User: What surface of the target does this binder cover? The target is the catalytic subunit of molybdopterin synthase from Pseudomonadota, and the binder is a 90-residue minibinder.

Target: MPAASAIPTVRVQAEDFDPAREEALLTAGRRDIGAVVSFTGLCRDEDGTLAALELEHYPGMAEEEIGRVAHEALSRWPLVGLTVIHRHGAIRPGERIVLVVAAARHRGEAFAAAEFLMDYLKTRAPFWKKERRTDGTDGGWVAAKGADDDAAARWDRD

Starting binder: SRALLLAGASPAERERIARLVRLAREIFGVDEESAQSWIQMMKVKGKREVRIRWLRIQMPDNPAVQEMIRIFETEGLSELSGDEVWPGMY

In silico complex, binder last:
Amino acid sequence: MPAASAIPTVRVQAEDFDPAREEALLTAGRRDIGAVVSFTGLCRDEDGTLAALELEHYPGMAEEEIGRVAHEALSRWPLVGLTVIHRHGAIRPGERIVLVVAAARHRGEAFAAAEFLMDYLKTRAPFWKKERRTDGTDGGWVAAKGADDDAAARWDRD
Amino acid sequence: SRALLLAGASPAERERIARLVRLAREIFGVDEESAQSWIQMMKVKGKREVRIRWLRIQMPDNPAVQEMIRIFETEGLSELSGDEVWPGMY
């Protein structure tokens, strides 16, 4: 039998979170943790015109899918604890969006799990966004400079 | 903007996108802008795979879901990377 797996904490919420508090909660009372890796993703305002990102999700979908991949991480690495928090709703520049905290006996597992989860969230997380601009207009469902960045990116790769 | 939704799309793909947007409005009961954003995210391969898996499990008998999945599986869409849709965000 493999060692008993930690149960991941997965939250999808509108409210902000405190990374230091979440790390402390994960490690409290534990003597078997040798490494903690945490990643906080933030809302960036690349051109100074973003008032907010509105992150939408279909109810239940994000929790189920993030939960599935969190359990996959637990099956691949002997983590002692795992917390994934992702916000939805209106998020302003400078605010936190996502937290991954991975705790393990050794640093290699903690780093690998955190990287695995962030790679997943980058490419697969089932959120979508609207941008709200400082002049009150909607920026649509693309990141700033989407179409222009597509054309420029093709040329820049050469 | 909607430019990413139509980036590089042939006339046939634009018609396909219009059909997919209509299906998304029917499936989720959302307005045109939200449906367009949904379909734009489906151009990211990993996000599409997750959403199709979820729809198969949650709405297996919904005819609009069945048609949306058929379109993605047999006709497809041009792809965007996660970075193109979500630049600079984690």

Model: The binder's third and fourth helices cover the target's Lys122 to Lys130 stretch and a neighbouring patch around Tyr58, Met61 and Glu65. Its tail reaches a largely hydrophobic site formed by target Leu55, Ile97, Val98 and Met118. All structures and binding effects here are computed, not measured.

User: Take the best design so far as the baseline each time. Could Glu84Asn+Met89Trp cost the binder some of its grip?

Model: No, the predicted grip stays about as before. Tail position 84 only grazes the target either way. Trp89 keeps methionine's contact with target Leu55 but trades Ile97 for Lys129, and the binder shifts. The larger side chain brings no evident gain, so the start remains the baseline.

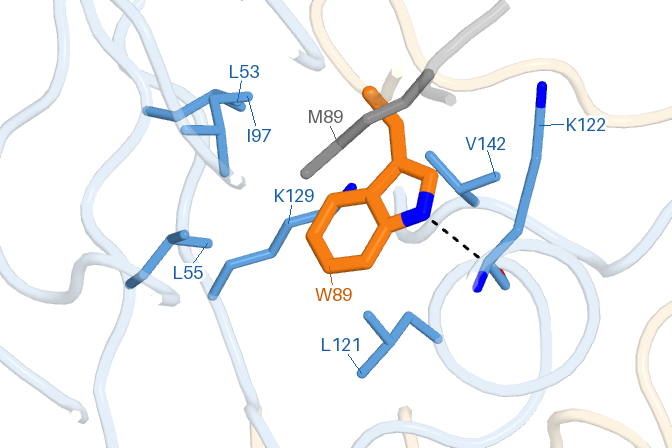
Met89Trp, with the old side chain gray, the new one orange, and target residues including Leu55, Ile97 and Lys129 blue. In every panel, a dashed line is a polar contact in that particular model; only those that persist from model to model count as bonds in the text.

User: I'm curious whether Val50Asp+Gly88Asn leaves the target bound more firmly than the baseline does.

Model: Yes, more firmly, by prediction. In the fourth helix, Asp50 gains a salt bridge to target Arg124 but sits near the like-charged Glu65. In the tail, Asn88 adds hydrogen bonding to the backbone of target Arg44 and rests against Leu50 and Leu53, which glycine did not reach. Either change could be responsible, and both carry forward.

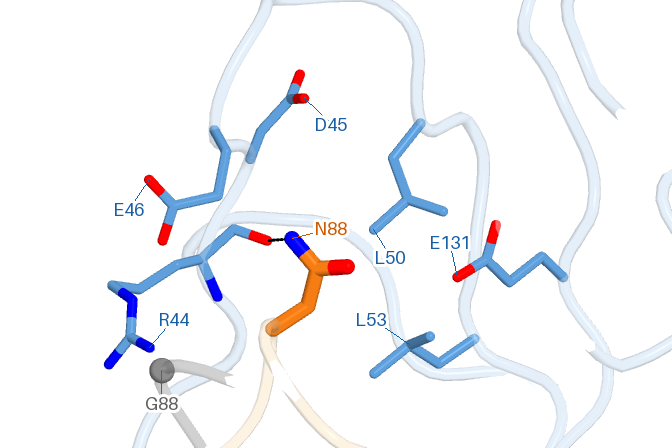
Gly88Asn near target Arg44, Leu50 and Leu53, with the old binder laid onto the new pose.

User: Does the Trp38Ile+Asp50Val variant weaken or strengthen the association?

Model: It strengthens the modelled association. Ile38, in the third helix, touches target Trp128 as tryptophan did. Restoring Val50 gives up the salt bridge but removes the repulsion from target Glu65 and adds contact with Pro126. Compact nonpolar side chains may suit both sites, though their effects aren't separated. This becomes the baseline.

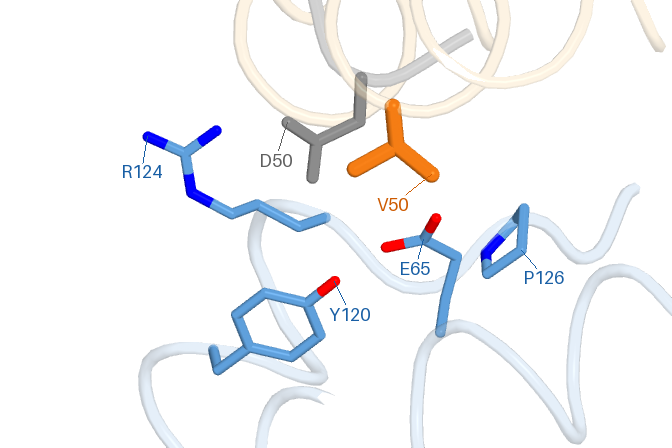
Asp50Val among target Glu65, Arg124 and Pro126.

User: Could you advise me whether Ile38Phe+Lys47Asp weakens or strengthens the grip?

Model: It greatly weakens the predicted grip, and no reliable bound arrangement emerges. In the baseline, the fourth helix's Lys47 lies along target Thr123 and Arg124 and hydrogen-bonds to the nearby backbone. A short, negative aspartate would plausibly suit backbone oxygens poorly, but Phe38 might also crowd target Trp128. Neither is kept.

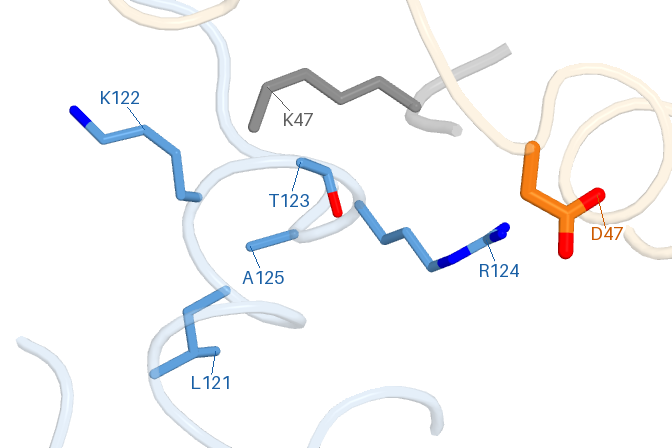
Lys47Asp beside target Leu121 to Ala125, with the variant laid onto the baseline's pose.

User: What does Ala3Thr+Val50Leu do to binding?

Model: It weakens computed binding. In the first helix, Thr3 loses alanine's packing against target Trp141. Leu50 reaches target Met61 but leaves Arg124, while neighbouring binder Arg51 comes off target Pro126. Leucine may fit less neatly than valine, though the loss at position 3 could matter too. The baseline stands.

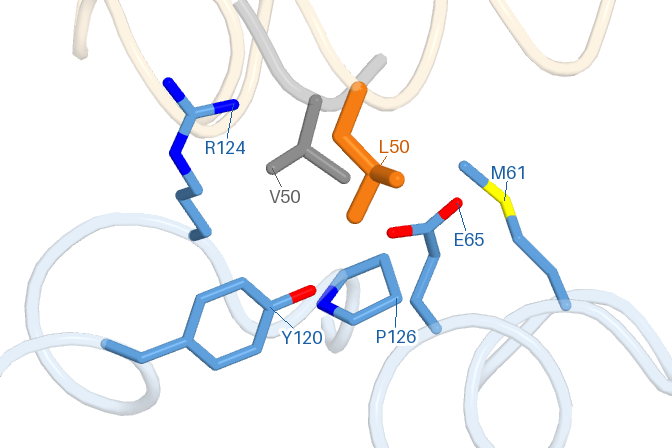
Val50Leu among target Met61, Glu65, Arg124 and Pro126.

User: Determine whether Lys47Thr+Trp54Val retains, exceeds or falls short of the baseline's binding.

Model: It is predicted to fall far short, with no trustworthy placement of the binder. Besides Lys47, it removes the fourth helix's Trp54, which covers target Tyr58 and Met61 and hydrogen-bonds to Glu64. Both replacements are short and beta-branched, which could cost reach and helix stability. Both are dropped.

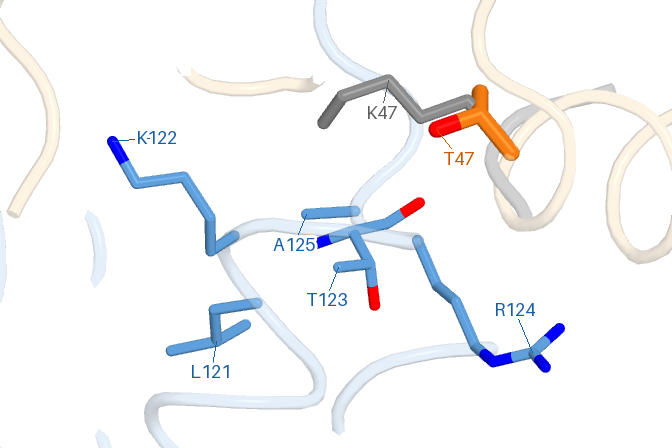
Lys47Thr beside target Leu121 to Ala125, with the variant laid onto the baseline's pose.

User: Could Lys47Ala+Trp54Tyr cost the binder some of its grip?

Model: Yes, the modelled grip loosens sharply. Ala47 keeps only the backbone-to-backbone bond with target Thr123, which needs no side chain. Tyr54 still covers target Tyr58 and Met61 but loses the bond to Glu64, and the binder shifts. Either loss could contribute, and the baseline is unchanged.

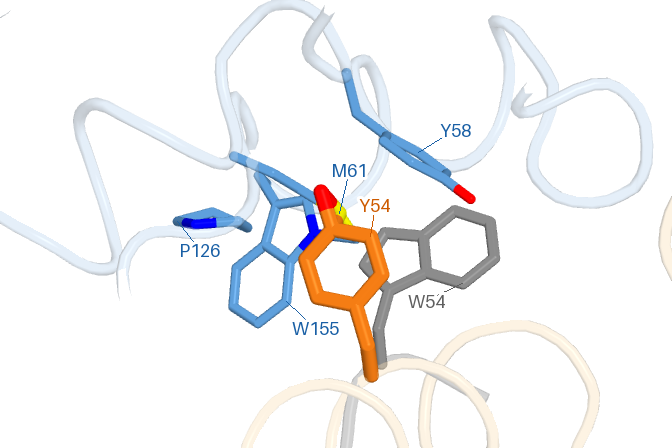
Trp54Tyr near target Tyr58 and Met61, with the old binder laid onto the new pose.

User: I'd like to know whether Gly82Pro leaves the target bound more firmly.

Model: Yes, more firmly, according to the prediction. Glycine in this loop hardly meets target Lys122, whereas proline nestles against both Lys122 and Thr123. Its ring also restricts the backbone, which may reduce the cost of ordering the tail on binding. This single change earns the credit and joins the baseline.

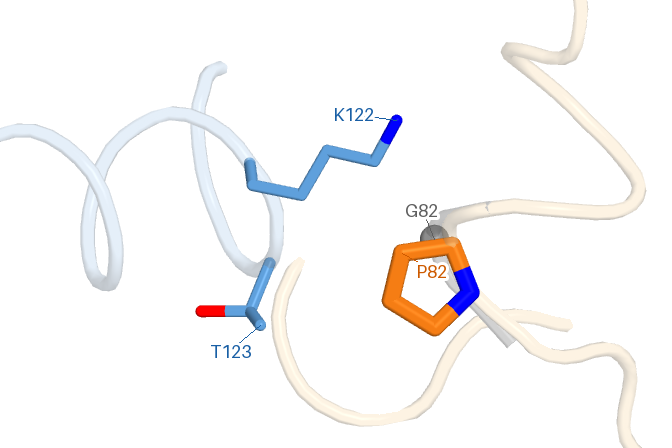
Gly82Pro beside target Lys122 and Thr123.

User: Does the Asp83Lys variant weaken or strengthen the association?

Model: It does neither to any notable degree in the model. Loop residue Asp83 forms a salt bridge with target Lys122, while Lys83 finds no lasting partner. That bridge apparently contributes little, as often happens when water competes for the charges. Asp83 stays.

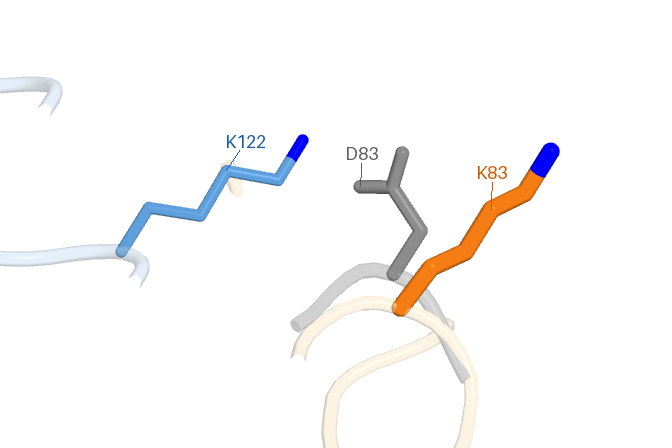
Asp83Lys near target Lys122.

User: Can you tell me whether Ser34Lys+Pro82Ser weakens or strengthens the grip?

Model: It weakens the expected grip severely. Ser34, in the third helix, hydrogen-bonds to target Glu56 and Lys130. Lysine pairs with that glutamate but loses the other bond, and binder Asp31 loses its bridge to target Lys130. Ser82 keeps proline's contacts, though presumably not its rigidity. Both changes are suspects, and neither is kept.

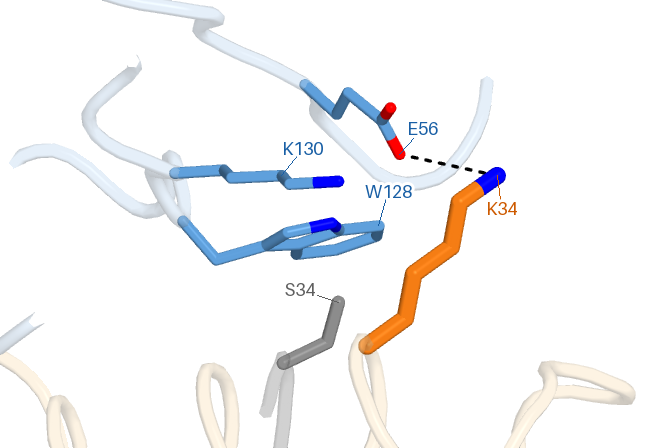
Ser34Lys among target Glu56, Trp128 and Lys130.

User: What does Glu33Pro+Lys47Tyr do to binding?

Model: It greatly weakens predicted binding. Pro33 loses glutamate's contact with target Lys130 and may disturb the third helix. Tyr47 bonds to the backbone of target Phe127 instead of Lys122 and Ala125, and the binder moves. A rigid ring may substitute poorly for flexible lysine, but proline could share the blame. The baseline holds.

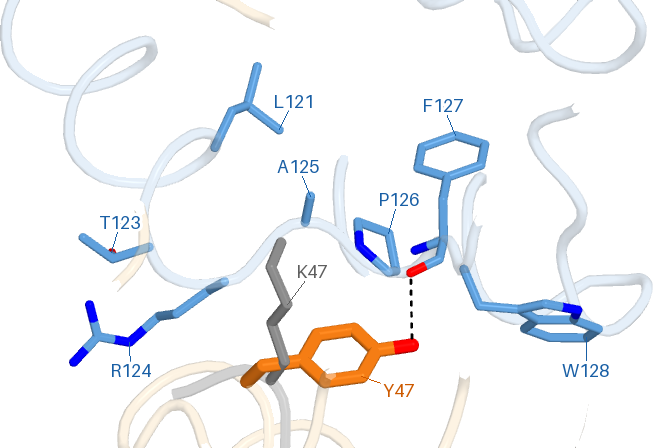
Lys47Tyr near target Thr123, Arg124, Ala125 and Phe127.

User: Determine whether Ser34Glu retains, exceeds or falls short of the baseline's binding.

Model: It falls short in the prediction. Glu34 gains a hydrogen bond to target Trp128 but gives up serine's bonds to Glu56 and Lys130. Since the oppositely charged Lys34 variant also fared poorly, this site probably prefers a small polar group to a long charged one. Ser34 stays.

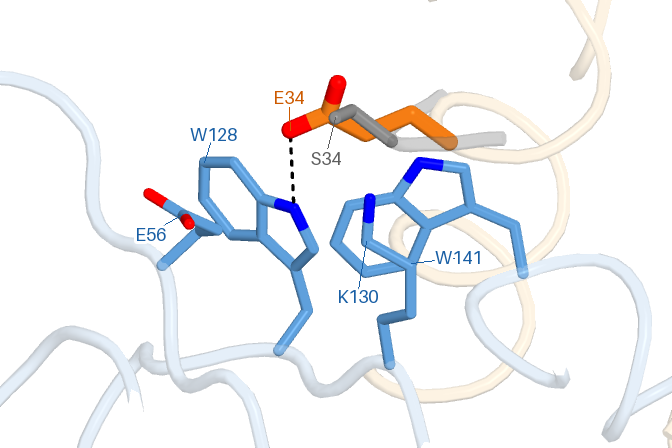
Ser34Glu among target Glu56, Trp128 and Lys130.

User: Could Arg51Val+Trp86Tyr cost the binder some of its grip?

Model: No, the computed grip tightens greatly. In the fourth helix, Val51 keeps contact with target Met61 but releases the backbone of Pro126 and Phe127. In the tail, Tyr86 gives up tryptophan's packing on target Leu55 and Phe127, stays against Lys129 and hydrogen-bonds to the Phe127 backbone. Binder Met41 now settles on target Pro126 and Phe127. Removing arginine may make room for these new partners, though neither change is tested alone. Both carry forward.

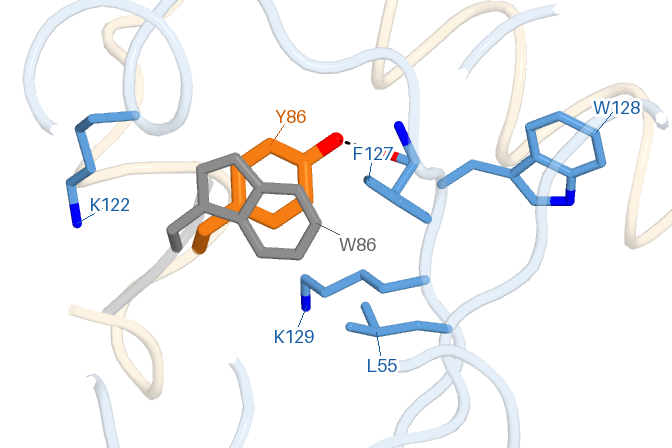
Trp86Tyr near target Leu55, Phe127 and Lys129.

User: I'm curious whether Glu33Val+Trp54Leu leaves the target bound more firmly.

Model: No, about as firmly, by prediction. Val33 loses a salt bridge to target Lys130, but escapes repulsion from Asp138 and touches Trp141. Leu54 leaves target Tyr58, stays on Met61 and meets Glu64 without a hydrogen bond. An aromatic ring at 54 thus seems dispensable here. The baseline remains.

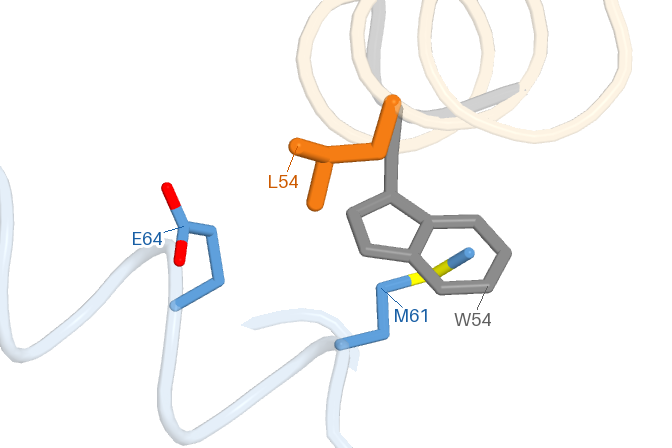
Trp54Leu beside target Met61 and Glu64, with the old binder laid onto the new pose.

User: Does the Gln58Arg+Met89Tyr variant weaken or strengthen the association?

Model: Neither, as modelled. In the fourth helix, Arg58 forms a salt bridge with target Glu64, which glutamine only brushed. Tyr89 covers target Leu53, Leu55 and Ile97 as methionine did, but binder Tyr90 loses its bond to target His86 and its contact with Leu121. Gains and losses may cancel, and neither change is adopted.

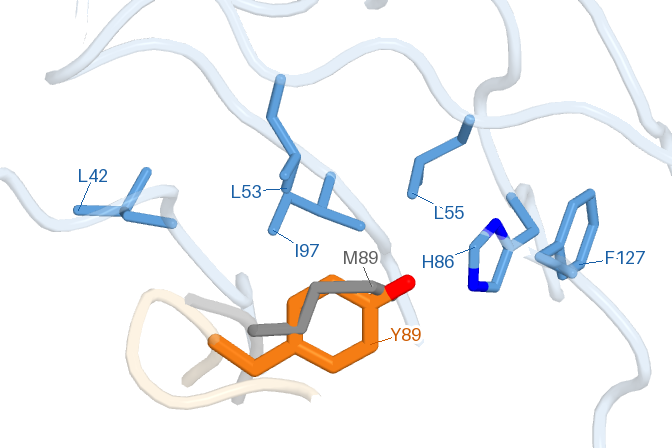
Met89Tyr among target Leu53, Leu55, His86 and Ile97.

User: Could you advise me whether Glu33Arg+Glu49Arg weakens or strengthens the grip?

Model: Neither, the predicted grip is essentially unchanged. Arg33 switches salt-bridge partners from target Lys130 to Asp138, so either charge appears workable there. In the fourth helix, Glu49 only skims target Arg124, and Arg49 makes no persistent contact. The baseline keeps both glutamates.

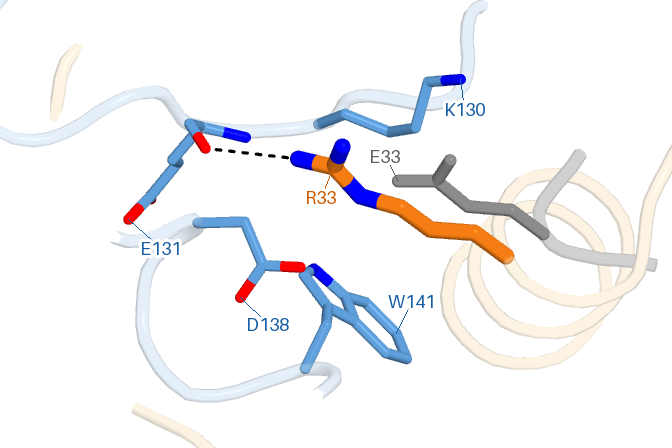
Glu33Arg near target Lys130, Asp138 and Trp141.

User: What does Lys47Ala+Trp54Met do to binding?

Model: It weakens modelled binding, so it isn't kept. Ala47 retains the main-chain bond to target Thr123 but loses lysine's packing and its bonds to the backbone of target Leu121, Lys122 and Ala125. Met54 touches target Met61 and Glu64, just as the tolerated Leu54 did. That points to losing Lys47 as the likelier cause, without isolating it.

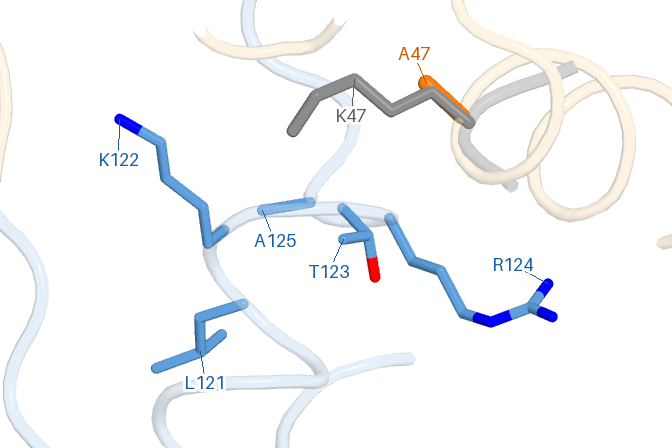
Lys47Ala beside target Leu121 to Ala125.

User: Which design is best overall?

Model: The one carrying Trp38Ile+Arg51Val+Gly82Pro+Trp86Tyr+Gly88Asn. It is predicted to bind far better than the start, with a confidently modelled interface.

Final binder: SRALLLAGASPAERERIARLVRLAREIFGVDEESAQSIIQMMKVKGKREVVIRWLRIQMPDNPAVQEMIRIFETEGLSELSPDEVYPNMY

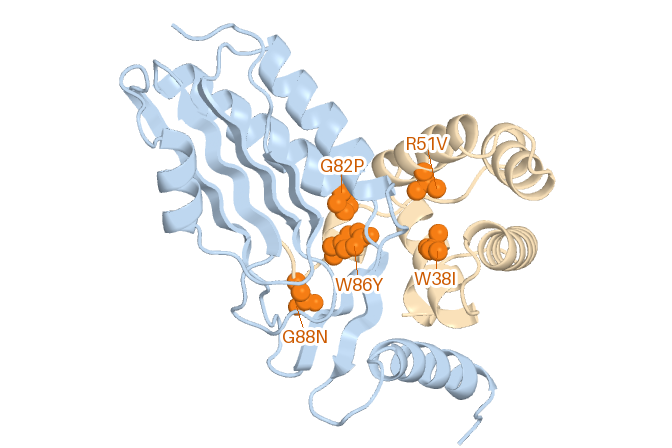
The final complex, with the target pale blue, the binder pale orange and side chains that differ from the start as orange spheres.

User: What does this target want from a binder?

Model: The predictions favor hydrogen bonds to the target's backbone from Leu121 to Lys129, surrounded by compact nonpolar packing. Binder Lys47 appears central: every variant replacing it fares worse, although each carries a second change. Elsewhere in the binder's helices, they favor a small polar Ser34, Ile38 and Met41 against target Trp128, valines at 50 and 51, and a sizeable hydrophobic residue at 54 over target Met61.

In the binder's tail, they favor rigid Pro82, with Tyr86 and Asn88 bonding to target backbone. Binder Met89 and Tyr90 fill the hydrophobic site, where 89 tolerates aromatic rings and 90 is untested.

The predictions argue against replacing Lys47 or placing long charged residues at 34, and, less certainly, against Pro33, Phe38 and Leu50. Variants that alter charge at binder positions 49, 58 and 83, or reverse it at 33, leave computed binding about the same, so those salt bridges seem to offer little.